# Editing a minibinder against a SUKH-3 domain protein

The target is a SUKH-3 domain containing protein from Myxococcaceae, possibly just one domain of it: MGKLSEVARARLVSAGWKPGRDVHEQVVVWRDALKAQGGFEIFPAAERVLSEFGGLDIKQGGPGITARRQSFVLDPIVGIRDRDFLRRYEKFLGVELYPIGRTFEDDMLLVVASDGRVFGVTEGVYLIGIGIVDAMDALLVGRMSKFLGGAPGA

The starting design is a helical minibinder of 78 residues: MIEELLRRLAERDPELARLVEEAARRFIEGGGSPAGRAHFREAKDAVRERSEKNPALMFLAFSVLRQARMQYKARRRR

Here is the predicted structure of the unmutated complex.
């Protein structure tokens, strides 16, 4: 991971990540469930993110670099009922979105875009990182996300 | 215009409007306490649940909650 800080890498390893991690069989289970129950079609960026990072549960807290570090989980099931909720943000952003998890303190739904960007979605939308490595680093070291806009209109 | 958003929300779902207004108030007055955060989370859950049947509710309700969060953050040291 080219842009992952040493601190973030250590925290990932402590959570069960290692180079080459691939939970492909679990990704198939998630894909099928989110399609059948959620109406989501998985795309390559989401498949790659979930294969490497899916299932990780990061428990953390305290001050970060520009924001507090909050716990988060990478589990797309948390967004399985959010198809219509996310459809409006897809229109606003001009990309497809797929749920990949949530944060706990701010209670943001974590999503990956078809172009690889990672957003946090709650009562508005925030850019977490320009790719999954940047986003994981930001979450793990406590770097503030960029507010992009409020909830899209109907 | 929070009052206008709440009025429009109440026209569609008065119970949700009351929950959202109360959650916003408790969050701001509670200064982000655990109890205030819990009420805020409960309101967001209710918005998501009800907007499955009426998607327009999400815009109105989430706009109120976003303003409450922004007001809270503006009052705190950054």
């Amino acid at each position: 991971m080219g842009k992952l800080s040493e601190v973030a890498r250590a925290r990932l390893v402590s959570a069960g990540w290692k180079p080459g991690r691939d939970v492909h069989e679990q990704v198939v289970v998630w894909r099928d469930a989110l399609k059948a129950q959620g109406g989501f079609e998985i795309f390559p960026a989401a498949e790659r993110v979930l294969s490497e990072f899916g299932g990780l549960d990061i428990k953390q807290g305290g001050p970060g670099i520009t924001a507090r570090r909050q716990s988060f989980v990478l589990d797309p099931i948390v967004g399985i009922r959010d198809r219509d909720f996310l459809r409006r943000y897809e229109k606003f952003l001009g990309v497809e979105l797929y749920p990949i998890g949530r944060t706990f303190e701010d209670d943001m739904l974590l999503v990956v875009a078809s172009d690889g960007r990672v957003f946090g979605v709650t009562e508005g939308v925030y850019l977490i990182g320009i790719g999954i490595v940047d986003a994981m680093d930001a979450l793990l070291v406590g770097r503030m996300s960029k507010f992009l806009g409020g909830a899209p209109g109907a | 215009m929070i009052e206008e958003l709440l009025r429009r929300l109440a026209e569609r779902d008065p119970e949700l409007a009351r929950l959202v207004e109360e959650a916003a108030r408790r969050f701001i007055e509670g200064g982000g306490s655990p109890a205030g955060r819990a009420h805020f989370r409960e309101a967001k859950d209710a918005v998501r649940e009800r907007s499955e049947k009426n998607p327009a509710l999400m815009f109105l309700a989430f706009s109120v909650l976003r303003q409450a969060r922004m007001q809270y953050k503006a009052r705190r040291r950054r």

On the target, the site includes an acidic stretch (Glu105, Asp106 and Asp107), a loop bearing Thr122 and Glu123, a helix with Phe85 and Arg88, and the segment from Phe147 to Gly153.

Every structure and outcome here comes from computation, and none has been measured. Each round edits the running best, initially the starting design, which has no reliable predicted position on the target.

## Round 1: K44T/M58F/F62I/R66H

Problem: The binder's Lys44 lies in helix 3, and Met58, Phe62 and Arg66 in helix 4. None has a known partner. How is predicted binding affected by K44T/M58F/F62I/R66H?

Solution: Negatively. The variant also lacks a reliable placement, so no contact explains the drop.

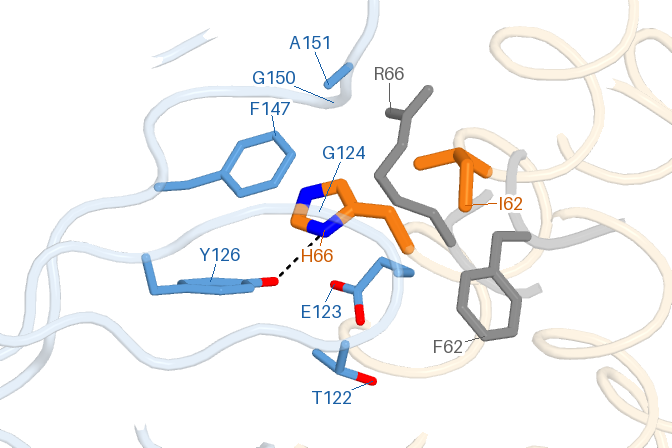
R66H and F62I near target Thr122, Glu123 and Phe147, with old side chains in gray, new ones in orange and target residues in blue. Dashes in these pictures mark polar contacts in a single prediction; some don't hold up in repeat predictions, and the text doesn't count them.

## Round 2: R37Y/E52D/R66H

Problem: Binder Arg37 and Glu52, in helix 3, have no established contacts, nor does Arg66. Would you expect R37Y/E52D/R66H to push affinity up or down?

Solution: Down, in the prediction. Two arginines give way to rings and an acid shortens, but the binding geometry remains uncertain.

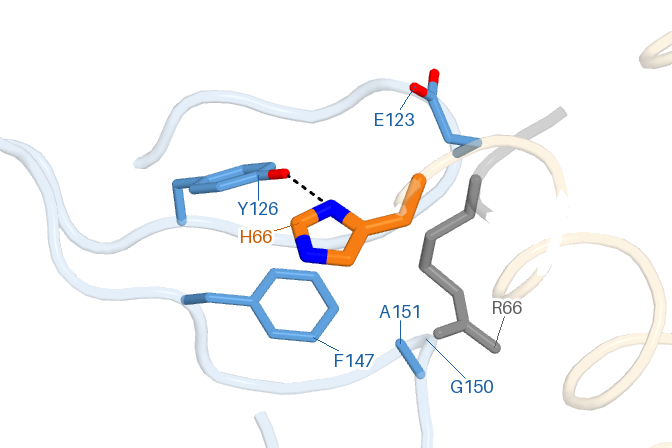
R66H with target Glu123, Tyr126 and Phe147.

## Round 3: L65K

Problem: Binder Leu65 is a hydrophobic helix 4 residue with no assigned partner. Up, down or flat: what does L65K do to modelled binding?

Solution: Down. Even beside an acidic site, adding a positive charge here yields no dependable complex.

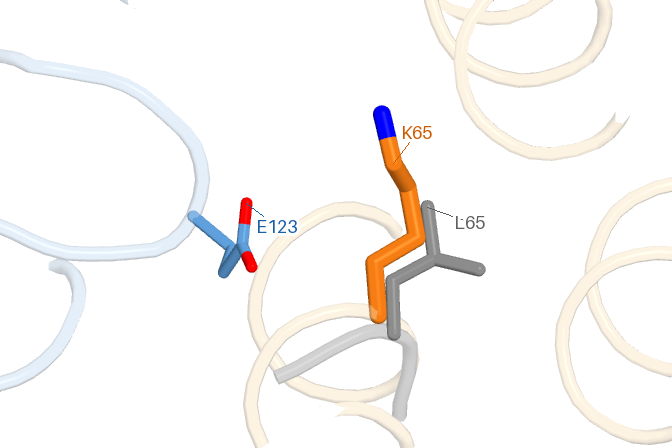
L65K with target Glu123.

## Round 4: E52D/R66E/R69Q

Problem: Binder Arg69 follows Arg66 by one helical turn, and like Glu52, both lack defined contacts. Is predicted binding worse or better with E52D/R66E/R69Q?

Solution: Worse. A more negative helix 4 might suit an acidic surface poorly, though without a trustworthy placement that is only a guess.

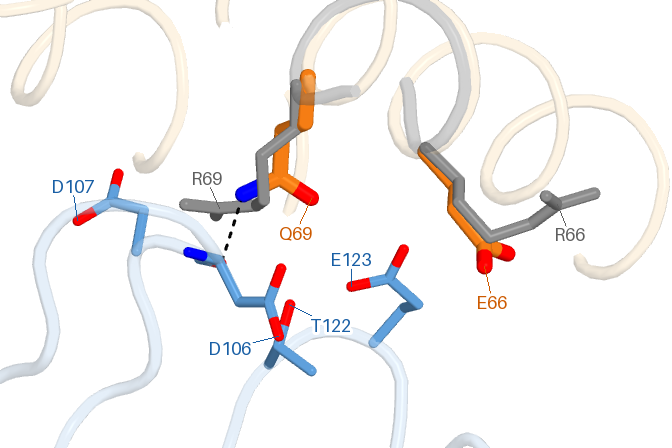
R66E and R69Q near target Asp106, Asp107 and Glu123, with the old binder laid onto the new pose.

## Round 5: R48N/P55E/F62R/R66Y

Problem: Binder Arg48 is in helix 3 and Pro55 is early in helix 4. Their partners are unknown, as are those of Phe62 and Arg66. How does computed binding respond to R48N/P55E/F62R/R66Y?

Solution: Negatively. Charge and aromatic bulk are rearranged, but no credible interface emerges to show why that hurts.

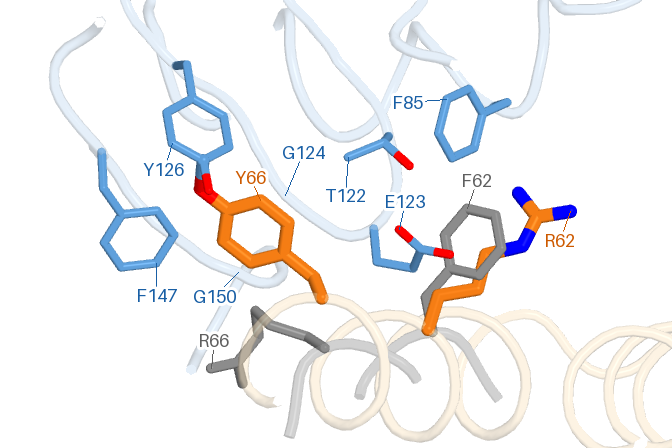
R66Y and F62R with target Phe85, Glu123 and Phe147.

## Round 6: K44E/F62Q/R69I

Problem: Binder Lys44, Phe62 and Arg69 have no contacts we can rely on. What's your view: does K44E/F62Q/R69I raise or lower predicted affinity?

Solution: It lowers it. One charge reverses, another disappears and an aromatic residue turns polar. The placement stays doubtful, leaving the cause open.

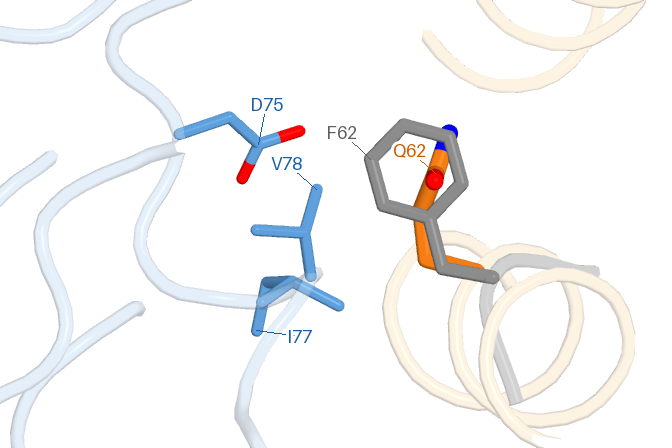
F62Q near target Asp75, Ile77 and Val78, with the old binder laid onto the new pose.

## Round 7: F40L/E52D/F62L/R66K

Problem: Binder Phe40, in helix 3, has no known partner, and neither do Glu52, Phe62 or Arg66. Answer with up, down or flat: how does F40L/E52D/F62L/R66K affect modelled binding?

Solution: Down. Each swap keeps its residue's broad chemical character, and the binder still finds no convincing seat.

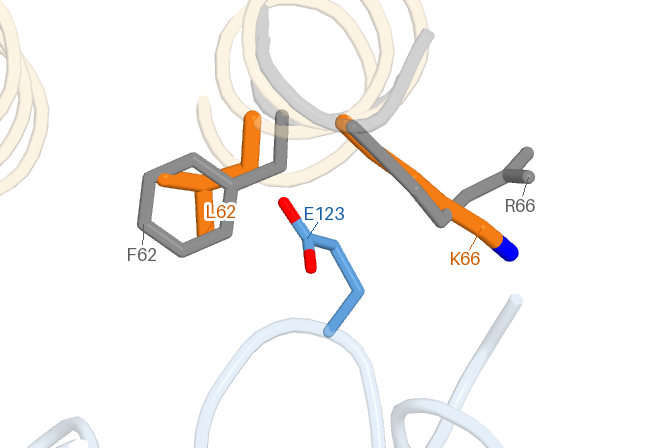
R66K and F62L near target Glu123, with the old binder laid onto the new pose.

## Round 8: F40Y

Problem: F40Y adds a hydroxyl to binder Phe40, whose target neighbours are undetermined. Is predicted binding worse or better?

Solution: Worse. Tyrosine can form hydrogen bonds, but the model is too uncertain to identify any or to explain the decline.

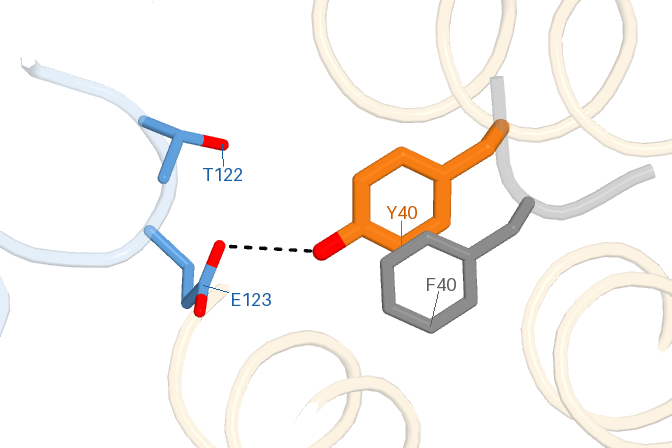
F40Y with target Thr122 and Glu123.

## Round 9: R37Y/K44H/P55W

Problem: Binder Arg37, Lys44 and Pro55 have no settled contacts. How is computed binding affected when R37Y/K44H/P55W makes all three aromatic?

Solution: Negatively. The rings bring no well-defined complex. The starting design remains the running best.

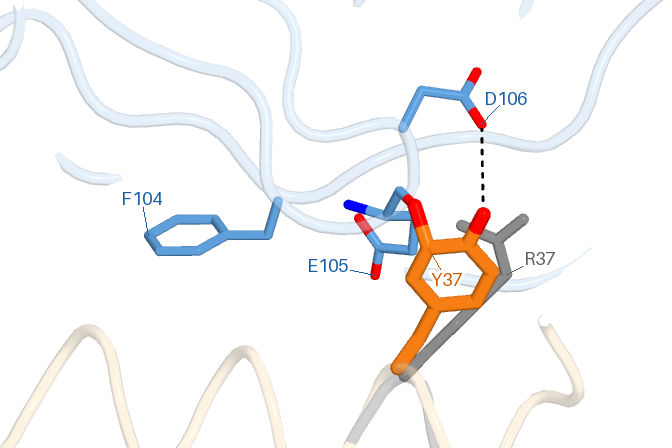
R37Y near target Phe104, Glu105 and Asp106, with the old binder laid onto the new pose.

## Round 10: F59P

Problem: Binder Phe59 sits in the early part of helix 4 with no established partner. Do you think F59P sends predicted affinity up or down?

Solution: Up, by a large margin. The binder now docks convincingly, with Pro59 resting against target Gly153. Proline usually disturbs a helix, but here it may reshape the start of helix 4 helpfully, or its compact ring may fit where phenylalanine is too bulky. F59P joins the running best.

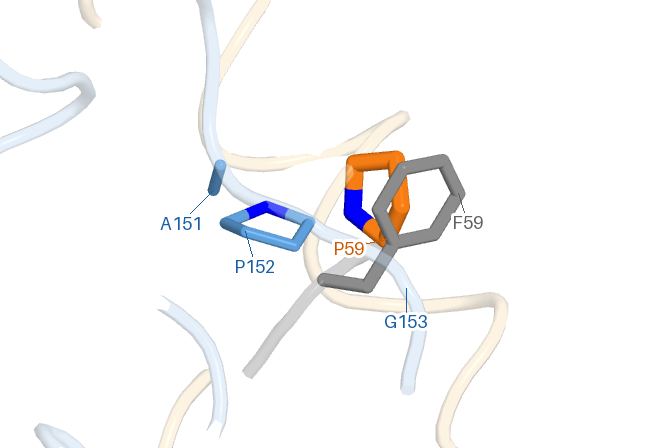
F59P with target Ala151, Pro152 and Gly153.

## Round 11: D45E/M58L/R77G/R78Q

Problem: Binder Met58 touches target Phe85, Arg88 and Ala151. Asp45 in helix 3, Arg77 at the end of helix 4 and the terminal Arg78 make no lasting contact. Up, down or flat: what is predicted for D45E/M58L/R77G/R78Q?

Solution: Up. Leu58 keeps methionine's partners, while Glu45 and Gly77 stay out of the interface. Gln78 reaches target Ala67 and Arg68, and binder Pro55 meets target Ala154. Shedding positive charge near Arg68 may help, as may the less flexible leucine, but their effects can't be separated. All four edits carry forward.

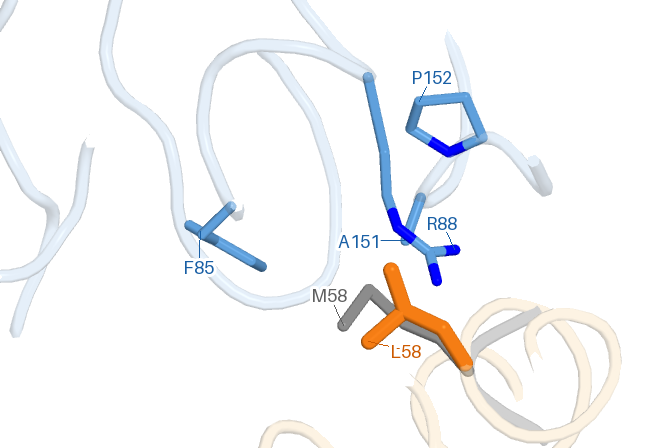
M58L with target Phe85, Arg88 and Ala151.

## Round 12: R37K/F40V/P59T/K73G

Problem: Binder Arg37 lies against target Glu105 and hydrogen-bonds to its backbone. Phe40 touches target Glu123, Pro59 touches Gly153, and Lys73 in helix 4 forms a salt bridge with Asp106. Is modelled binding worse or better with R37K/F40V/P59T/K73G?

Solution: Far worse, and the binder loses its reliable placement. Removing the proline is a plausible cause, given round 10. But valine also offers less surface than phenylalanine, and glycine can't make a salt bridge, so no single edit takes the blame.

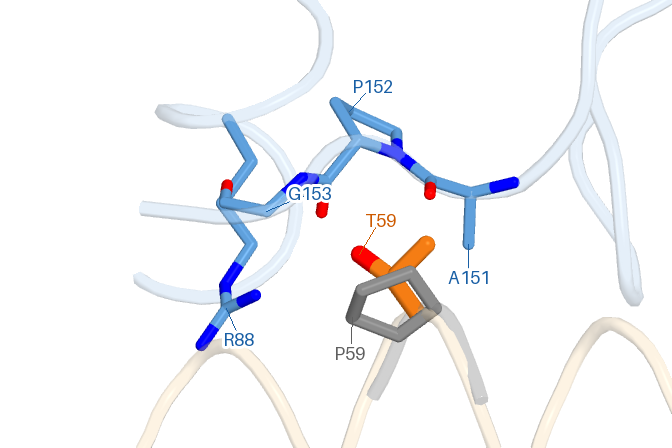
P59T near target Arg88, Ala151 and Gly153, with the variant laid onto the earlier design's pose.

## Round 13: K44N

Problem: Binder Lys44 hydrogen-bonds to target Thr122 and lies along Glu123, forming a salt bridge with it. How is predicted binding affected by K44N?

Solution: Very negatively. This one edit leaves the whole complex uncertain. Asparagine is polar but short and neutral, which suggests that the position needs lysine's reach, its charge or both.

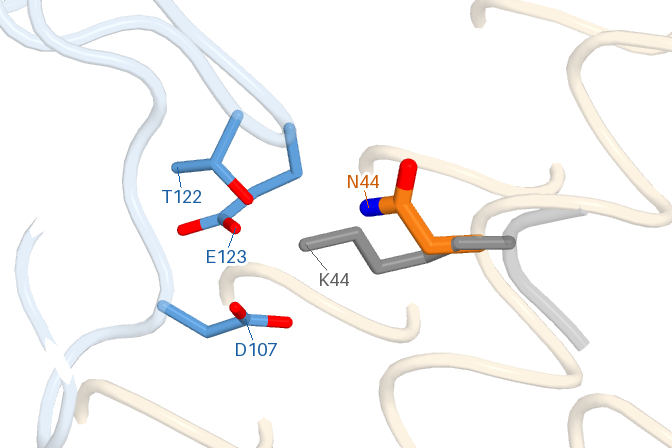
K44N with target Asp107, Thr122 and Glu123.

## Round 14: R66H

Problem: Binder Arg66 leans on target Glu123 and Phe147. In your opinion, does R66H move computed affinity up or down?

Solution: Down. His66 keeps Phe147 but loses Glu123, which binder Leu65 now touches. Binder Leu58 also parts from target Phe85, and Pro59 from Gly153. A shorter, mostly neutral histidine probably can't span both of arginine's partners, and helix 4 may shift as a result.

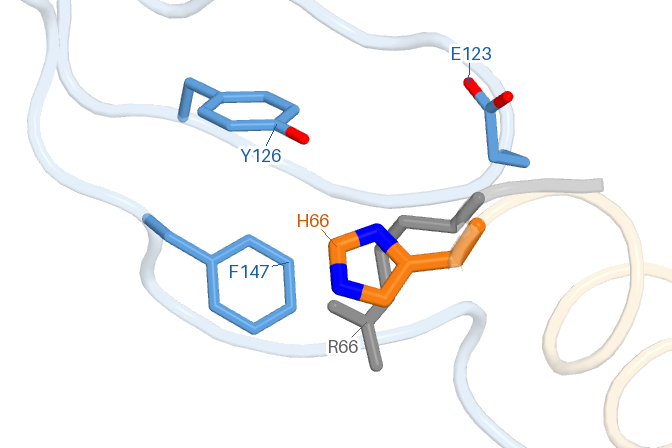
R66H with target Glu123, Tyr126 and Phe147.

## Round 15: A35E/A46R/R69K

Problem: Binder Ala35 and Ala46, in helix 3, don't consistently touch the target. Arg69 forms salt bridges with target Asp106 and Glu123, and also rests on Asp106 and hydrogen-bonds to its backbone. Up, down or flat: how does A35E/A46R/R69K change predicted binding?

Solution: Up. Glu35 and Arg46 remain outside the interface. Lys69 gives up the Asp106 salt bridge, keeps the other interactions and nestles against Glu123.

Binder Phe40 switches from target Glu123 to Asp107, and Arg41 meets Arg102 and Asp107. Binder Pro55 and Leu58 lose target Ala154 and Ala151, respectively. Helix 3 may be better seated, though no edit can be credited alone. All three enter the running best.

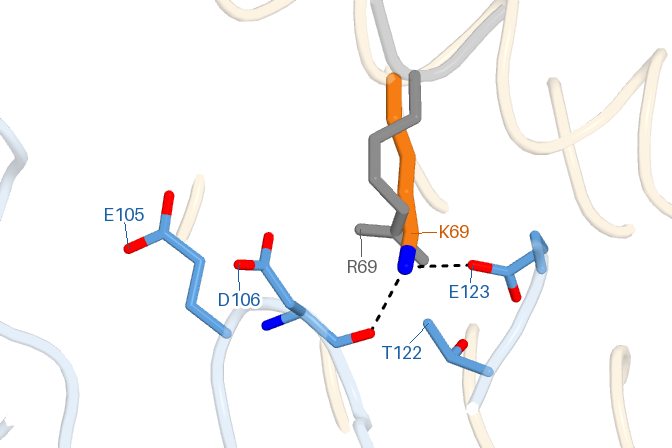
R69K with target Asp106, Thr122 and Glu123.

## Round 16: K44L

Problem: Binder Lys44 now forms salt bridges with target Asp107 and Glu123, lies along the latter, and hydrogen-bonds to Thr122 and the Asp107 backbone. Is predicted binding worse or better with K44L?

Solution: Far worse. Leu44 makes no persistent contact. Binder Pro55 loses its backbone hydrogen bond to target Arg88, and Arg66 its bond to the Glu123 backbone, though it rests against that residue.

A new hydrogen bond from binder Lys69 to target Thr122, and Leu58's return to Ala151, don't compensate. Since both asparagine and leucine fall well short, a long, positive side chain seems to be what this acidic spot needs.

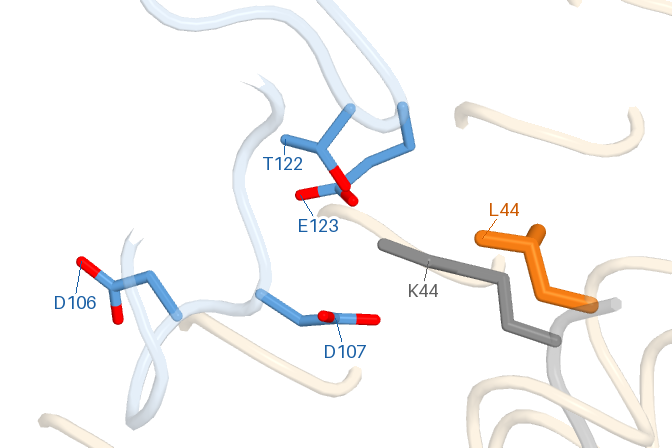
K44L with target Asp107, Thr122 and Glu123.

## Round 17: R37L/K73L/R76Y

Problem: Binder Arg37 touches target Glu105 and hydrogen-bonds to its backbone, while Lys73 pairs with Asp106. Arg76, late in helix 4, forms a salt bridge with Glu105 but also lies against the like-charged target Arg68. How is modelled binding affected by R37L/K73L/R76Y?

Solution: Very negatively. Leu37 touches target Phe104 and Glu105 without the hydrogen bond, and Leu73 and Tyr76 make no stable contact. Binder Arg41 leaves target Arg102 and Asp107, and Pro55 loses its bond to Arg88. Removing these positive charges together probably costs more than any relief near Arg68 returns.

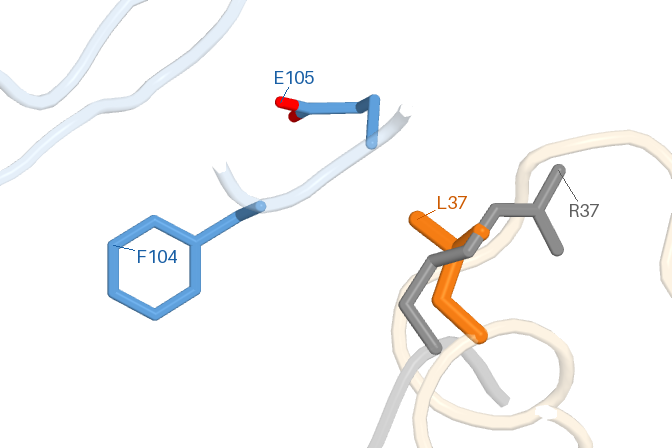
R37L with target Phe104 and Glu105.

## The overall best

The round 15 design comes out on top, with a confidently modelled interface and far better predicted binding than the start. It carries A35E/D45E/A46R/M58L/F59P/R69K/R77G/R78Q.

Its sequence: MIEELLRRLAERDPELARLVEEAARRFIEGGGSPEGRAHFREAKERVRERSEKNPALLPLAFSVLRQAKMQYKARRGQ

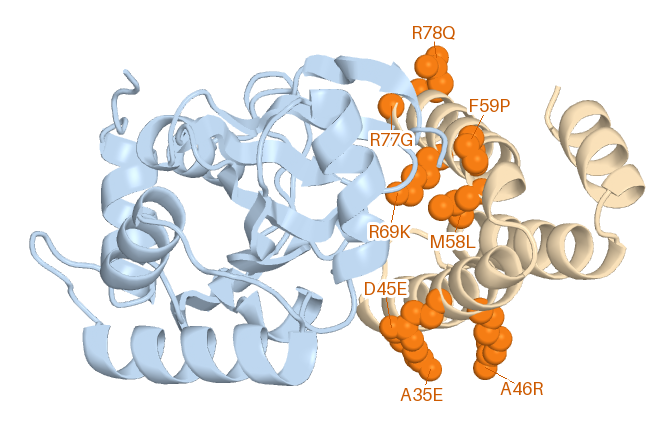
The whole final complex, with the target in pale blue, the binder in pale orange and side chains that differ from the start as orange spheres.

## What this target wants

The predictions favor long, positive side chains facing the target's Glu105, Asp106, Asp107 and Glu123. Binder Lys44 has the clearest support. Arg66, which bonds to the Glu123 backbone and touches Phe147, also beats histidine in a direct comparison. Arg37, Lys69, Lys73 and Arg76 extend the polar network, though they are only tested alongside other edits. At its edge, binder Arg48 pairs with target Asp82.

Hydrophobic side chains fill out the modelled interface. Binder Phe62 touches target Phe85, Thr122, Glu123 and Ala151, while Leu58 meets Arg88, Leu65 meets Glu123 and Phe40 meets Asp107. Their individual value isn't tested in a docked design.

Proline is favored at binder position 59. Its Gly153 contact doesn't persist in the best design, so the benefit may lie in helix shape or reduced bulk.

The predictions argue against a short polar or hydrophobic residue at binder position 44, histidine at 66, and stripping the positive charges from 37, 73 and 76 together.